Target, the CS domain-containing protein of Aphanomyces astaci: MARRSSAILDDAAAAYHPTDDDATAILSRAVDPSGQFGWTQTLEELYVYVPVRPRIVRKGVNVLATQSTDHHWFTVIVDTIPRVHAQLAAPVQCALLDWEIAAQKESSPFYTRAVLATSTGPSMEVCITLVKQAPARWGSLFS

Starting antibody Fv, numbered sequentially along each chain: VH: EVQLQQSGAELVRPGALVKLSCKASGFTLYRYVIHWVKQRPEQGLEWIGWIIPSRDRIIYDPRFRGKASITADTSSNTAYLQLSSLTSEDAAVYYCATGRRSLSLTMSYWGQGTTLTVSA VL: DIQMTQSPSSLFASLGGKVTITCKASQDIGKSLAWFQHKPGKGPRLLIHYASTLQPGIPSRFSGSGSGRDYSFSISNLEPEDIATYYCLQYNSLSTFGGGTKLEIK

Structure prediction before any mutation:
């Protein structure tokens, strides 16, 4: 018997419009135990953060989200090294993938105010936005 | 109550430029994906591109780069399609379309279409 | 760019019958496929998204299925109002319409 996603909003319920505050509220924030990435989410979006070296340039970074029937690959490559290569927990709208390189901000799960005041240089991250195929809370970023 | 109201029919000369509009009501287009689609009877439907104003992102089908320019004005809640260097191949009905919710690629709501005629 | 091959280009069918239209993508599109009905003088109408999910208000005699590169759309218990041109659309990378299928009912 095929499992239903526990995170599915019904299409009939899709006529329901939550407030802007509800749609943009951060539902969770986590850093992977590996330290390779962190992520946050809203009902509709995923934000993924990958720490990178301070002088990283854009052409040293590749971000891909590809989906097939059997696979929902998400890949982040920095300086030819795969930093993230894993299956997303549920489908996303691949054409809406966006990313940038930015200094770490309060929105990042890696942000700590006390640590940023010490001897570390600028904390740079690849900041990635993914849009969920179906609005829902995800229990994990990857399956 | 979601509606997309498009500007009226246009009759233009070859080589000219035209700007078509698509005014949204019942929602704020700022975080929505707004598509433009060309319809000619013998070529069917052709996707031109989309804009997401909140992300300052505009994407075009390669066949329309250099021909089409998609913009939006969030203060007037209106998206625009500009077509340049018009030829008889540009004569078509043009639609705007959007999803049922913000940040959705589906085209659940459509404007009524704008007929563009190109004549010497 | 993903190409979409829609078949057939035209169909003749009987009232109360069933028709099936197919679309094949040049690569796996992960079920990011929609089906539209288009009648002259009107804007297109979304019937199905994500390969098989019926839009609210669309009769259950419309159905969609498929995965990977191969997708099907069917109309059962054909009615006179089903006379239209039908299009698939992939939205996995950019967006691409299929060539369309004109449905005539005898």
């Amino acid at each position: 018997m095929a499992r239903r996603s526990s995170a599915i909003l019904d299409d009939a319920a899709a006529a329901y419009h939550p407030t802007d505050d509800d749609a943009t509220a951060i539902l969770s924030r986590a850093v992977d135990p590996s330290g390779q990435f962190g992520w946050t989410q809203t009902l509709e979006e995923l934000y993924v953060y990958v720490p990178v070296r301070p002088r990283i340039v854009r052409k040293g970074v590749n971000v891909l989200a590809t989906q097939s029937t059997d696979h929902h690959w998400f890949t982040v490559i920095v300086d030819t090294i795969p930093r993230v290569h894993a299956q997303l927990a549920a489908p996303v709208q691949c054409a809406l993938l966006d990313w940038e390189i930015a200094a770490q901000k309060e929105s990042s799960p890696f942000y700590t105010r006390a640590v940023l005041a010490t001897s570390t240089g600028p904390s740079m991250e690849v900041c990635i936005t993914l849009v969920k195929q179906a609005p829902a809370r995800w229990g994990s970023l990857f399956s | 109550e979601v509606q997309l109201q498009q500007s009226g029919a246009e009759l233009v000369r070859p080589g000219a430029l035209v700007k078509l509009s698509c005014k949204a009501s019942g929602f704020t287009l700022y975080r929505y994906v707004i598509h433009w689609v060309k319809q000619r009877p013998e070529q069917g439907l052709e996707w031109i591109g989309w804009i997401i104003p909140s992300r300052d992102r505009i994407i075009y089908d390669p066949r329309f780069r250099g021909k089409a320019s998609i913009t939006a004005d969030t203060s007037s809640n209106t998206a625009y399609l500009q077509l340049s260097s018009l030829t008889s191949e540009d004569a078509a009905v043009y639609y705007c379309a959007t999803g049922r919710r913000s940040l959705s690629l589906t085209m659940s709501y459509w404007g009524q279409g704008t007929t563009l005629t190109v004549s010497a | 760019d993903i190409q979409m091959t829609q078949s057939p280009s035209s169909l003749f069918a009987s009232l109360g019958g069933k028709v099936t239209i197919t679309c094949k993508a040049s690569q796996d599109i992960g079920k990011s496929l929609a089906w539209f009905q288009h009648k002259p003088g009107k804007g297109p109408r979304l019937l199905i998204h994500y390969a098989s999910t019926l839009q609210p208000g669309i009769p259950s005699r419309f159905s969609g299925s498929g995965s990977g590169r191969d997708y099907s759309f069917s109309i059962s218990n054909l009615e006179p109002e089903d006379i239209a041109t039908y299009y698939c659309l992939q939205y996995n990378s950019l967006s691409t319409f299929g060539g369309g299928t004109k449905l005539e009912i005898k």

All structures and binding effects here were predicted by a model, and experiments might show something different.

## Mutant 1: CDR-H3

Heavy-chain R100P with L103V was predicted to bind worse than the starting design. L103 had rested against target E45 and made a backbone hydrogen bond to target Q93, whereas valine only grazed Q93. Proline gave up R100's faint contacts around target H17. The pose shifted and neighboring loop residues lost their hold on target E44, Q93 and P135, suggesting a disturbed loop.

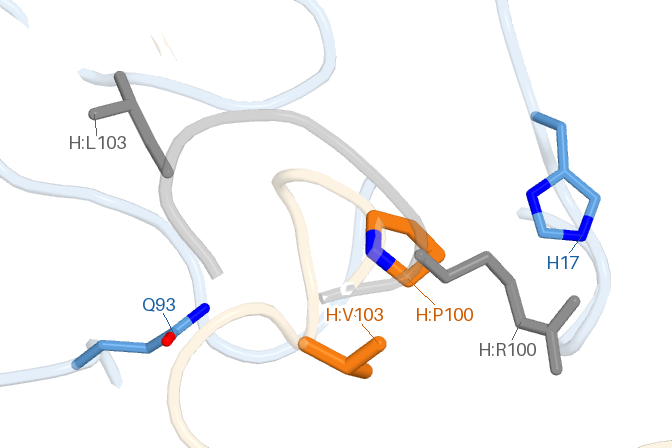
Heavy-chain L103V and R100P near target H17 and Q93, with the old binder laid onto the new pose (old side chains gray, new ones orange, target residues blue). Only one of the repeated predictions is pictured each time, with dashes for its possible hydrogen bonds; only those that persist from model to model count as bonds in the text.

## Mutant 2: CDR-H3 and CDR-L1

Heavy-chain L105W with light-chain D28T was disfavored by the calculation. Tryptophan preserved leucine's contacts with target Q93 and L96, but threonine lost aspartate's contact with target S68 and its hydrogen bond to the T69 backbone. As the pose shifted, light-chain Y50 also left target P91 and Q133.

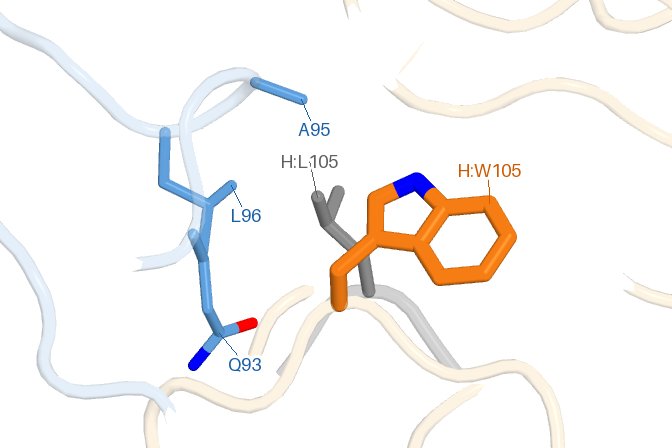
Heavy-chain L105W beside target Q93, A95 and L96.

## Mutant 3: CDR-H1

Heavy-chain T28N with V33L was predicted to boost binding, and the pair became part of the working design. Position 28 had no lasting target contact before or after. At position 33, valine had only brushed target L96, while leucine packed against it in a shifted pose. Its longer hydrophobic reach was the likelier cause, though neither substitution was tested alone.

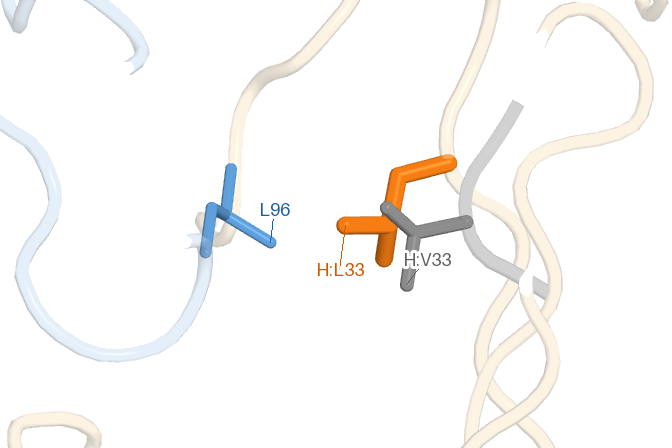
Heavy-chain V33L beside target L96.

## Mutant 4: CDR-H3 and CDR-L1

With heavy-chain L105I and light-chain G30S, predicted affinity was far lower than for the working design. Isoleucine kept the backbone hydrogen bond to target Q93 but lost the packing against L96. Serine hydrogen-bonded to the backbone of target Q67 and S68, which glycine had hardly touched, yet light-chain S32 and S67 lost their contacts nearby.

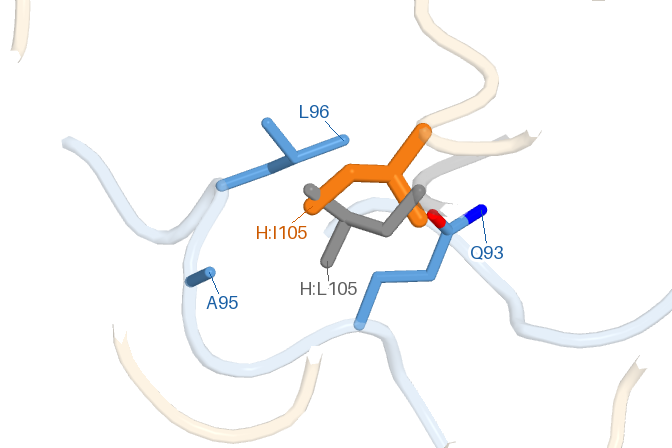
Heavy-chain L105I beside target Q93, A95 and L96.

## Mutant 5: CDR-H2 and CDR-H3

Heavy-chain R57Y with R101I was predicted to be very harmful. R57 had formed a salt bridge with target D98 and a hydrogen bond to the L96 backbone. R101 had bonded to the backbone of target K132 and Q133 and lain against P135. The mutant could not be placed reliably, so loss of these polar anchors was only an inferred cause.

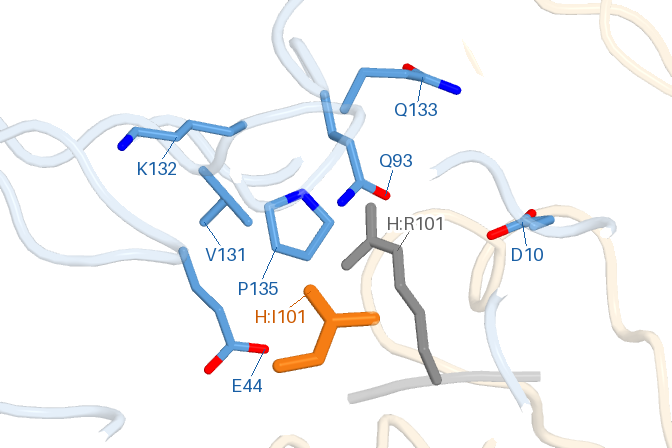
Heavy-chain R101I laid onto the earlier pose, near target K132, Q133 and P135.

## Mutant 6: CDR-H3

Heavy-chain R101S with S102P was predicted to diminish binding. Both new residues met target Y16, and proline also lay against P18 and E44. This packing apparently did not repay the loss of R101's hydrogen bonds to the target backbone and S102's bond to target E44.

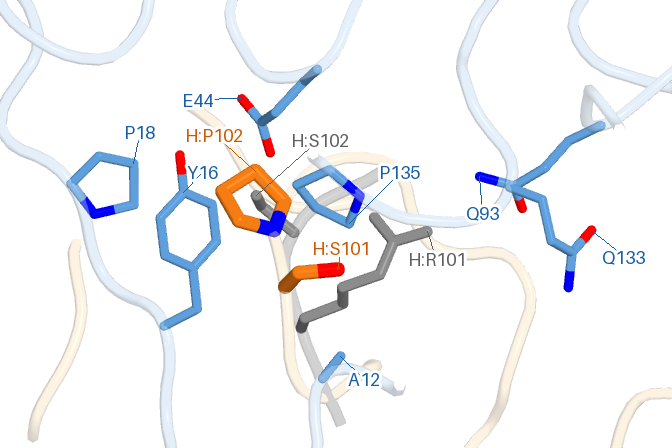
Heavy-chain R101S and S102P near target Y16, P18, E44 and Q133.

## Mutant 7: CDR-H2 and CDR-L1

Heavy-chain R57A with light-chain S32R was strongly disfavored by the calculation. No dependable pose emerged. Alanine could not supply the salt bridge to target D98, and a bulky arginine replaced the serine that had hydrogen-bonded to target Q67. Either could have been responsible, although removal of R57 was shared with mutant 5.

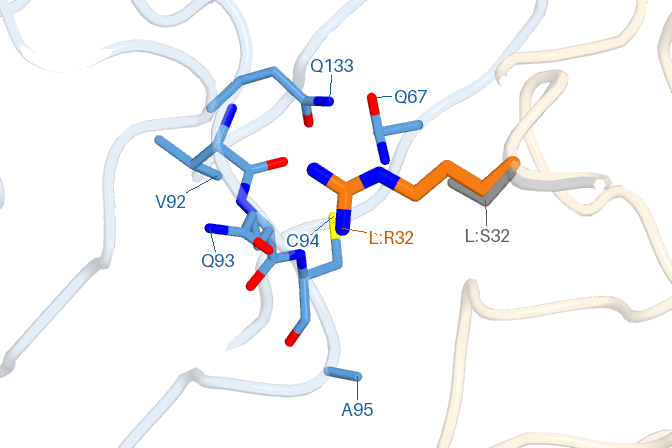
Light-chain S32R laid onto the earlier pose, near target Q67, Q93 and C94.

## Mutant 8: CDR-H1 and CDR-L1

Heavy-chain R31A with light-chain G30F was predicted to bind far worse. Alanine removed the charge that had paired with target E44, and phenylalanine may have crowded target Q67 and S68, which glycine had just skimmed. The pose was too uncertain to confirm either explanation.

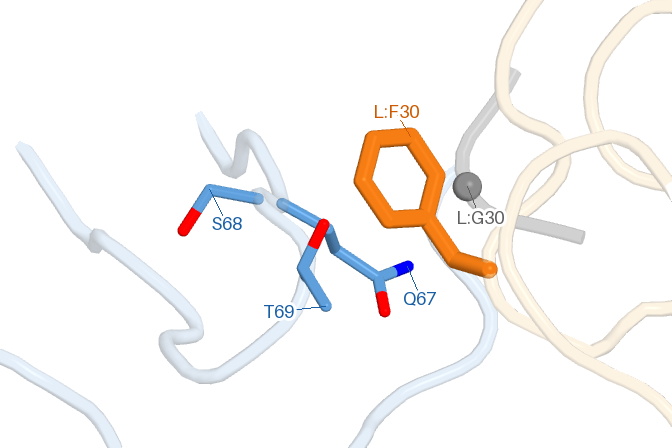
Light-chain G30F beside target Q67, S68 and T69.

## Mutant 9: CDR-H3 and CDR-L1

Predicted affinity was much lower with heavy-chain S104D and light-chain G30R. The serine had only grazed target Q93, and the glycine target Q67 and S68, so lost contacts explained little. Larger, charged side chains may not have fitted, but there was no trustworthy pose to inspect.

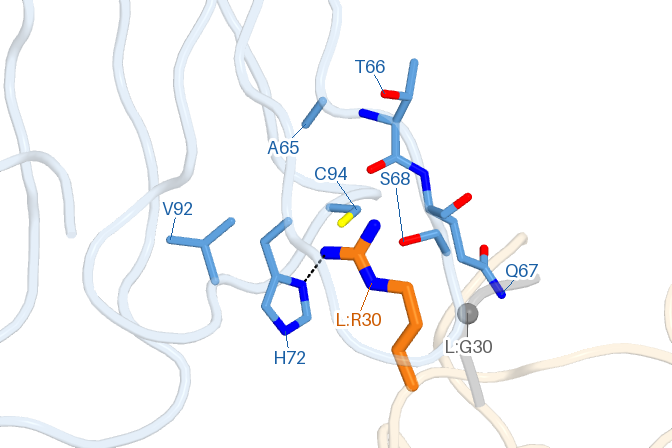
Light-chain G30R near target Q67, S68 and H72.

## Mutant 10: CDR-H2 and CDR-L1

Heavy-chain I52L with light-chain K31L was predicted to be helpful, and both entered the working design. L52 lost a marginal contact with target L96, while L31 gained one with target T69. Heavy-chain L105 picked up target A95, but hydrogen bonds to target K132 and Q67 disappeared. These contacts did not clearly explain the gain.

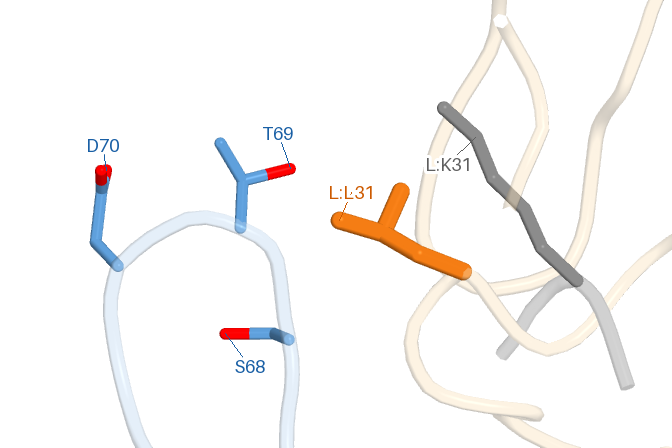
Light-chain K31L beside target S68, T69 and D70.

## Mutant 11: CDR-H2 and CDR-H3

Heavy-chain S54Y with S102P was predicted to bind better, and both were carried forward. Tyrosine reached target E45 with a hydrogen bond where serine had made no stable contact, while proline gave up the bond to target E44. Elsewhere, heavy-chain R31 gained a salt bridge with target D20, and heavy-chain R100 and S108 engaged target D11. Since S102P also appeared in the disfavored mutant 6, tyrosine was the more plausible contributor, though it was never isolated.

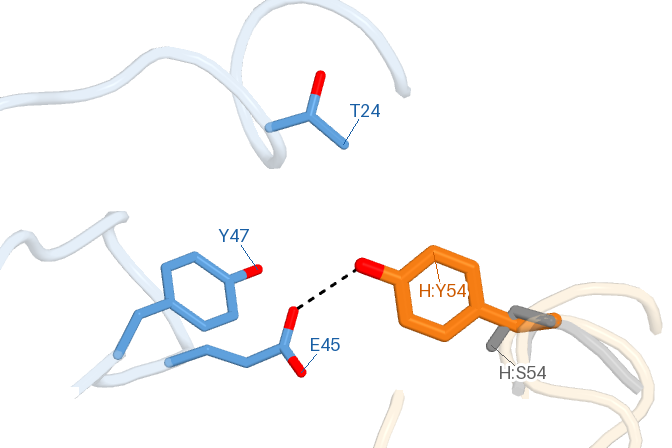
Heavy-chain S54Y near target T24, E45 and Y47, with the old binder laid onto the new pose.

## Mutant 12: CDR-L1 and CDR-L3

Light-chain L31K with N92G was predicted to bind worse than the updated working design. The restored lysine only brushed target T69, and leucine had by then held no stable contact. N92 had shared a backbone-to-backbone hydrogen bond with target A95, which glycine lost, perhaps because it made the loop more flexible.

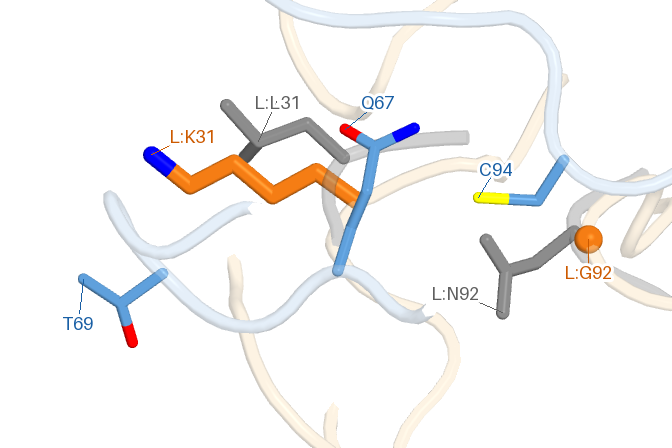
Light-chain N92G and L31K near target Q67, T69 and C94.

## Mutant 13: CDR-H3 and CDR-L1

Heavy-chain L103I with light-chain G30D was predicted to diminish binding sharply. Isoleucine retained target E45, Q93 and V131 but lost E44. Aspartate lay against target Q67 and S68 without the backbone hydrogen bond that glycine had been making to Q67. Heavy-chain R31 also lost target D20 while gaining E45, so the changes spread beyond the substituted sites.

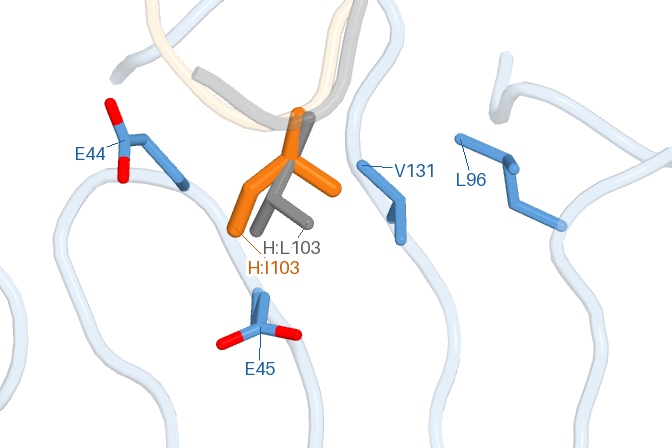
Heavy-chain L103I among target E44, E45, L96 and V131.

## Mutant 14: CDR-H2 and CDR-H3

The calculation strongly disfavored heavy-chain R55Q with R101W. Glutamine lost the salt bridge to target E45 and the hydrogen bond to Y47. Tryptophan spread across target Y16, E44, A134 and P135 but dropped the bond to the Q133 backbone. Salt bridges to target E44 and D98 also vanished, suggesting that added packing could not replace charge pairing on this acidic surface.

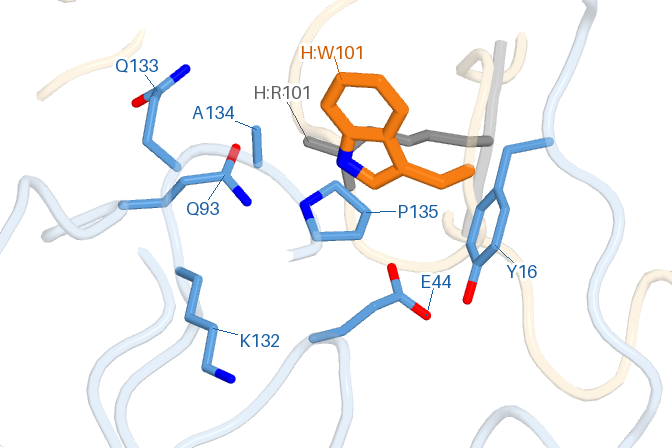
Heavy-chain R101W near target Y16, E44, Q133, A134 and P135.

## Mutant 15: CDR-H2 and CDR-H3

Heavy-chain Y54W with L103T gave a far lower predicted affinity. Tryptophan, lacking tyrosine's hydroxyl, lost the hydrogen bond to target E45. The shorter threonine kept only target V131, giving up E44, E45 and the backbone bond to Q93. Heavy-chain R31 lost its salt bridge to target E44 as well.

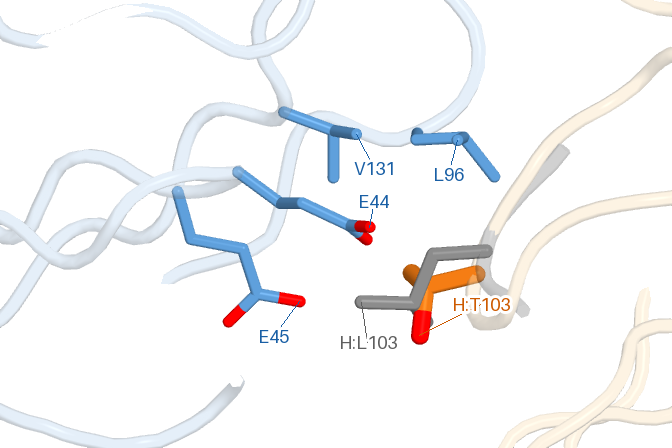
Heavy-chain L103T among target E44, E45, L96 and V131.

## Mutant 16: CDR-H3

Heavy-chain T106L with S108N was predicted to be harmless, leaving binding about the same, and was not adopted. Both original residues had hydrogen-bonded to target D11, and neither replacement stayed in contact with the target. Those bonds therefore seemed to contribute little.

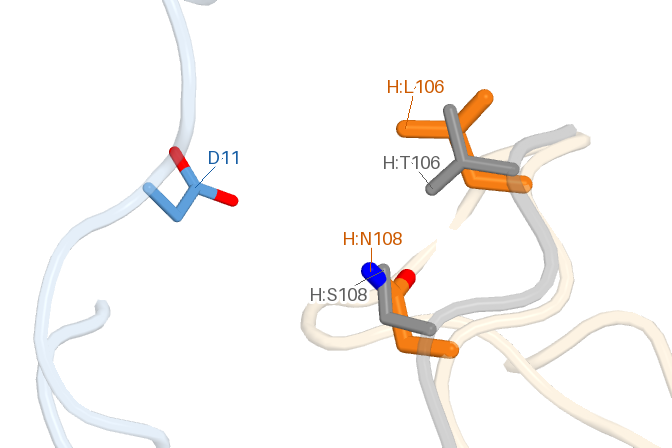
Heavy-chain T106L and S108N near target D11.

## Mutant 17: CDR-H2 and CDR-L3

Heavy-chain Y54P with light-chain Y91F was predicted to bind much worse. Proline lost the hydrogen bond to target E45. Y91 had lightly touched target A95, whereas phenylalanine made a backbone bond to target Q93. The antibody took a different pose, making the substitutions' separate effects hard to judge.

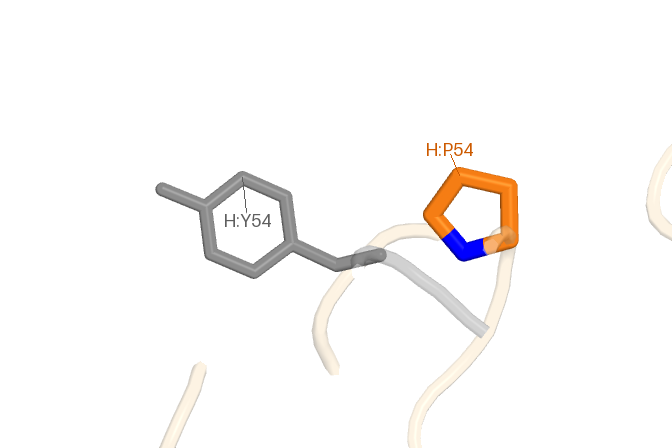
Heavy-chain Y54P with the old binder laid onto the new pose and no target residue close enough to draw.

## What the predictions favored

The best design overall was mutant 11, predicted to bind far better than the start and modelled with a confident interface. It carried heavy-chain T28N, V33L, I52L, S54Y and S102P, plus light-chain K31L.

Final sequence: VH: EVQLQQSGAELVRPGALVKLSCKASGFNLYRYLIHWVKQRPEQGLEWIGWILPYRDRIIYDPRFRGKASITADTSSNTAYLQLSSLTSEDAAVYYCATGRRPLSLTMSYWGQGTTLTVSA VL: DIQMTQSPSSLFASLGGKVTITCKASQDIGLSLAWFQHKPGKGPRLLIHYASTLQPGIPSRFSGSGSGRDYSFSISNLEPEDIATYYCLQYNSLSTFGGGTKLEIK

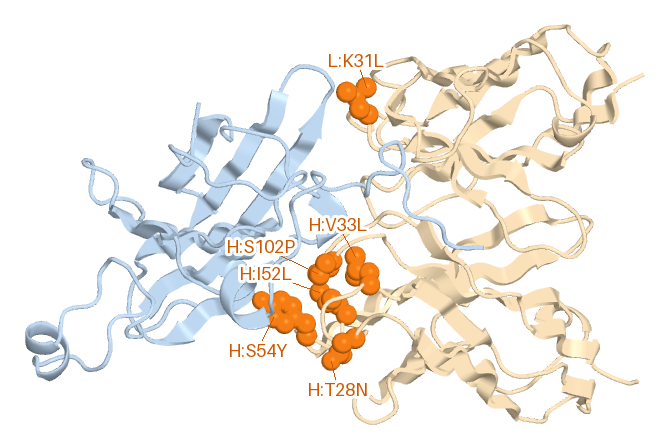
The final complex, with the target pale blue, the binder pale orange and side chains that differ from the start as orange spheres.

Because substitutions came in pairs, preferences at single positions remained inferences. The predictions favored heavy-chain arginines facing the target's acidic residues and backbone: R31 at target D20 and E44, R55 at E45, R57 at D98, and R101 at the Q133 backbone. Tyrosine at heavy-chain 54 added a hydrogen bond to target E45. Hydrophobic contact came from heavy-chain L33, W50 and L105 around target L96, and from heavy-chain L103 against target V131. On the light chain, G30 and N92 supplied backbone hydrogen bonds to target Q67 and A95.

The calculation disfavored every mutant that removed one of those arginines, replaced heavy-chain Y54 or L105, put a beta-branched residue at heavy-chain 103, or gave light-chain G30 a side chain. Heavy-chain 106 and 108 appeared to leave the most room for variation.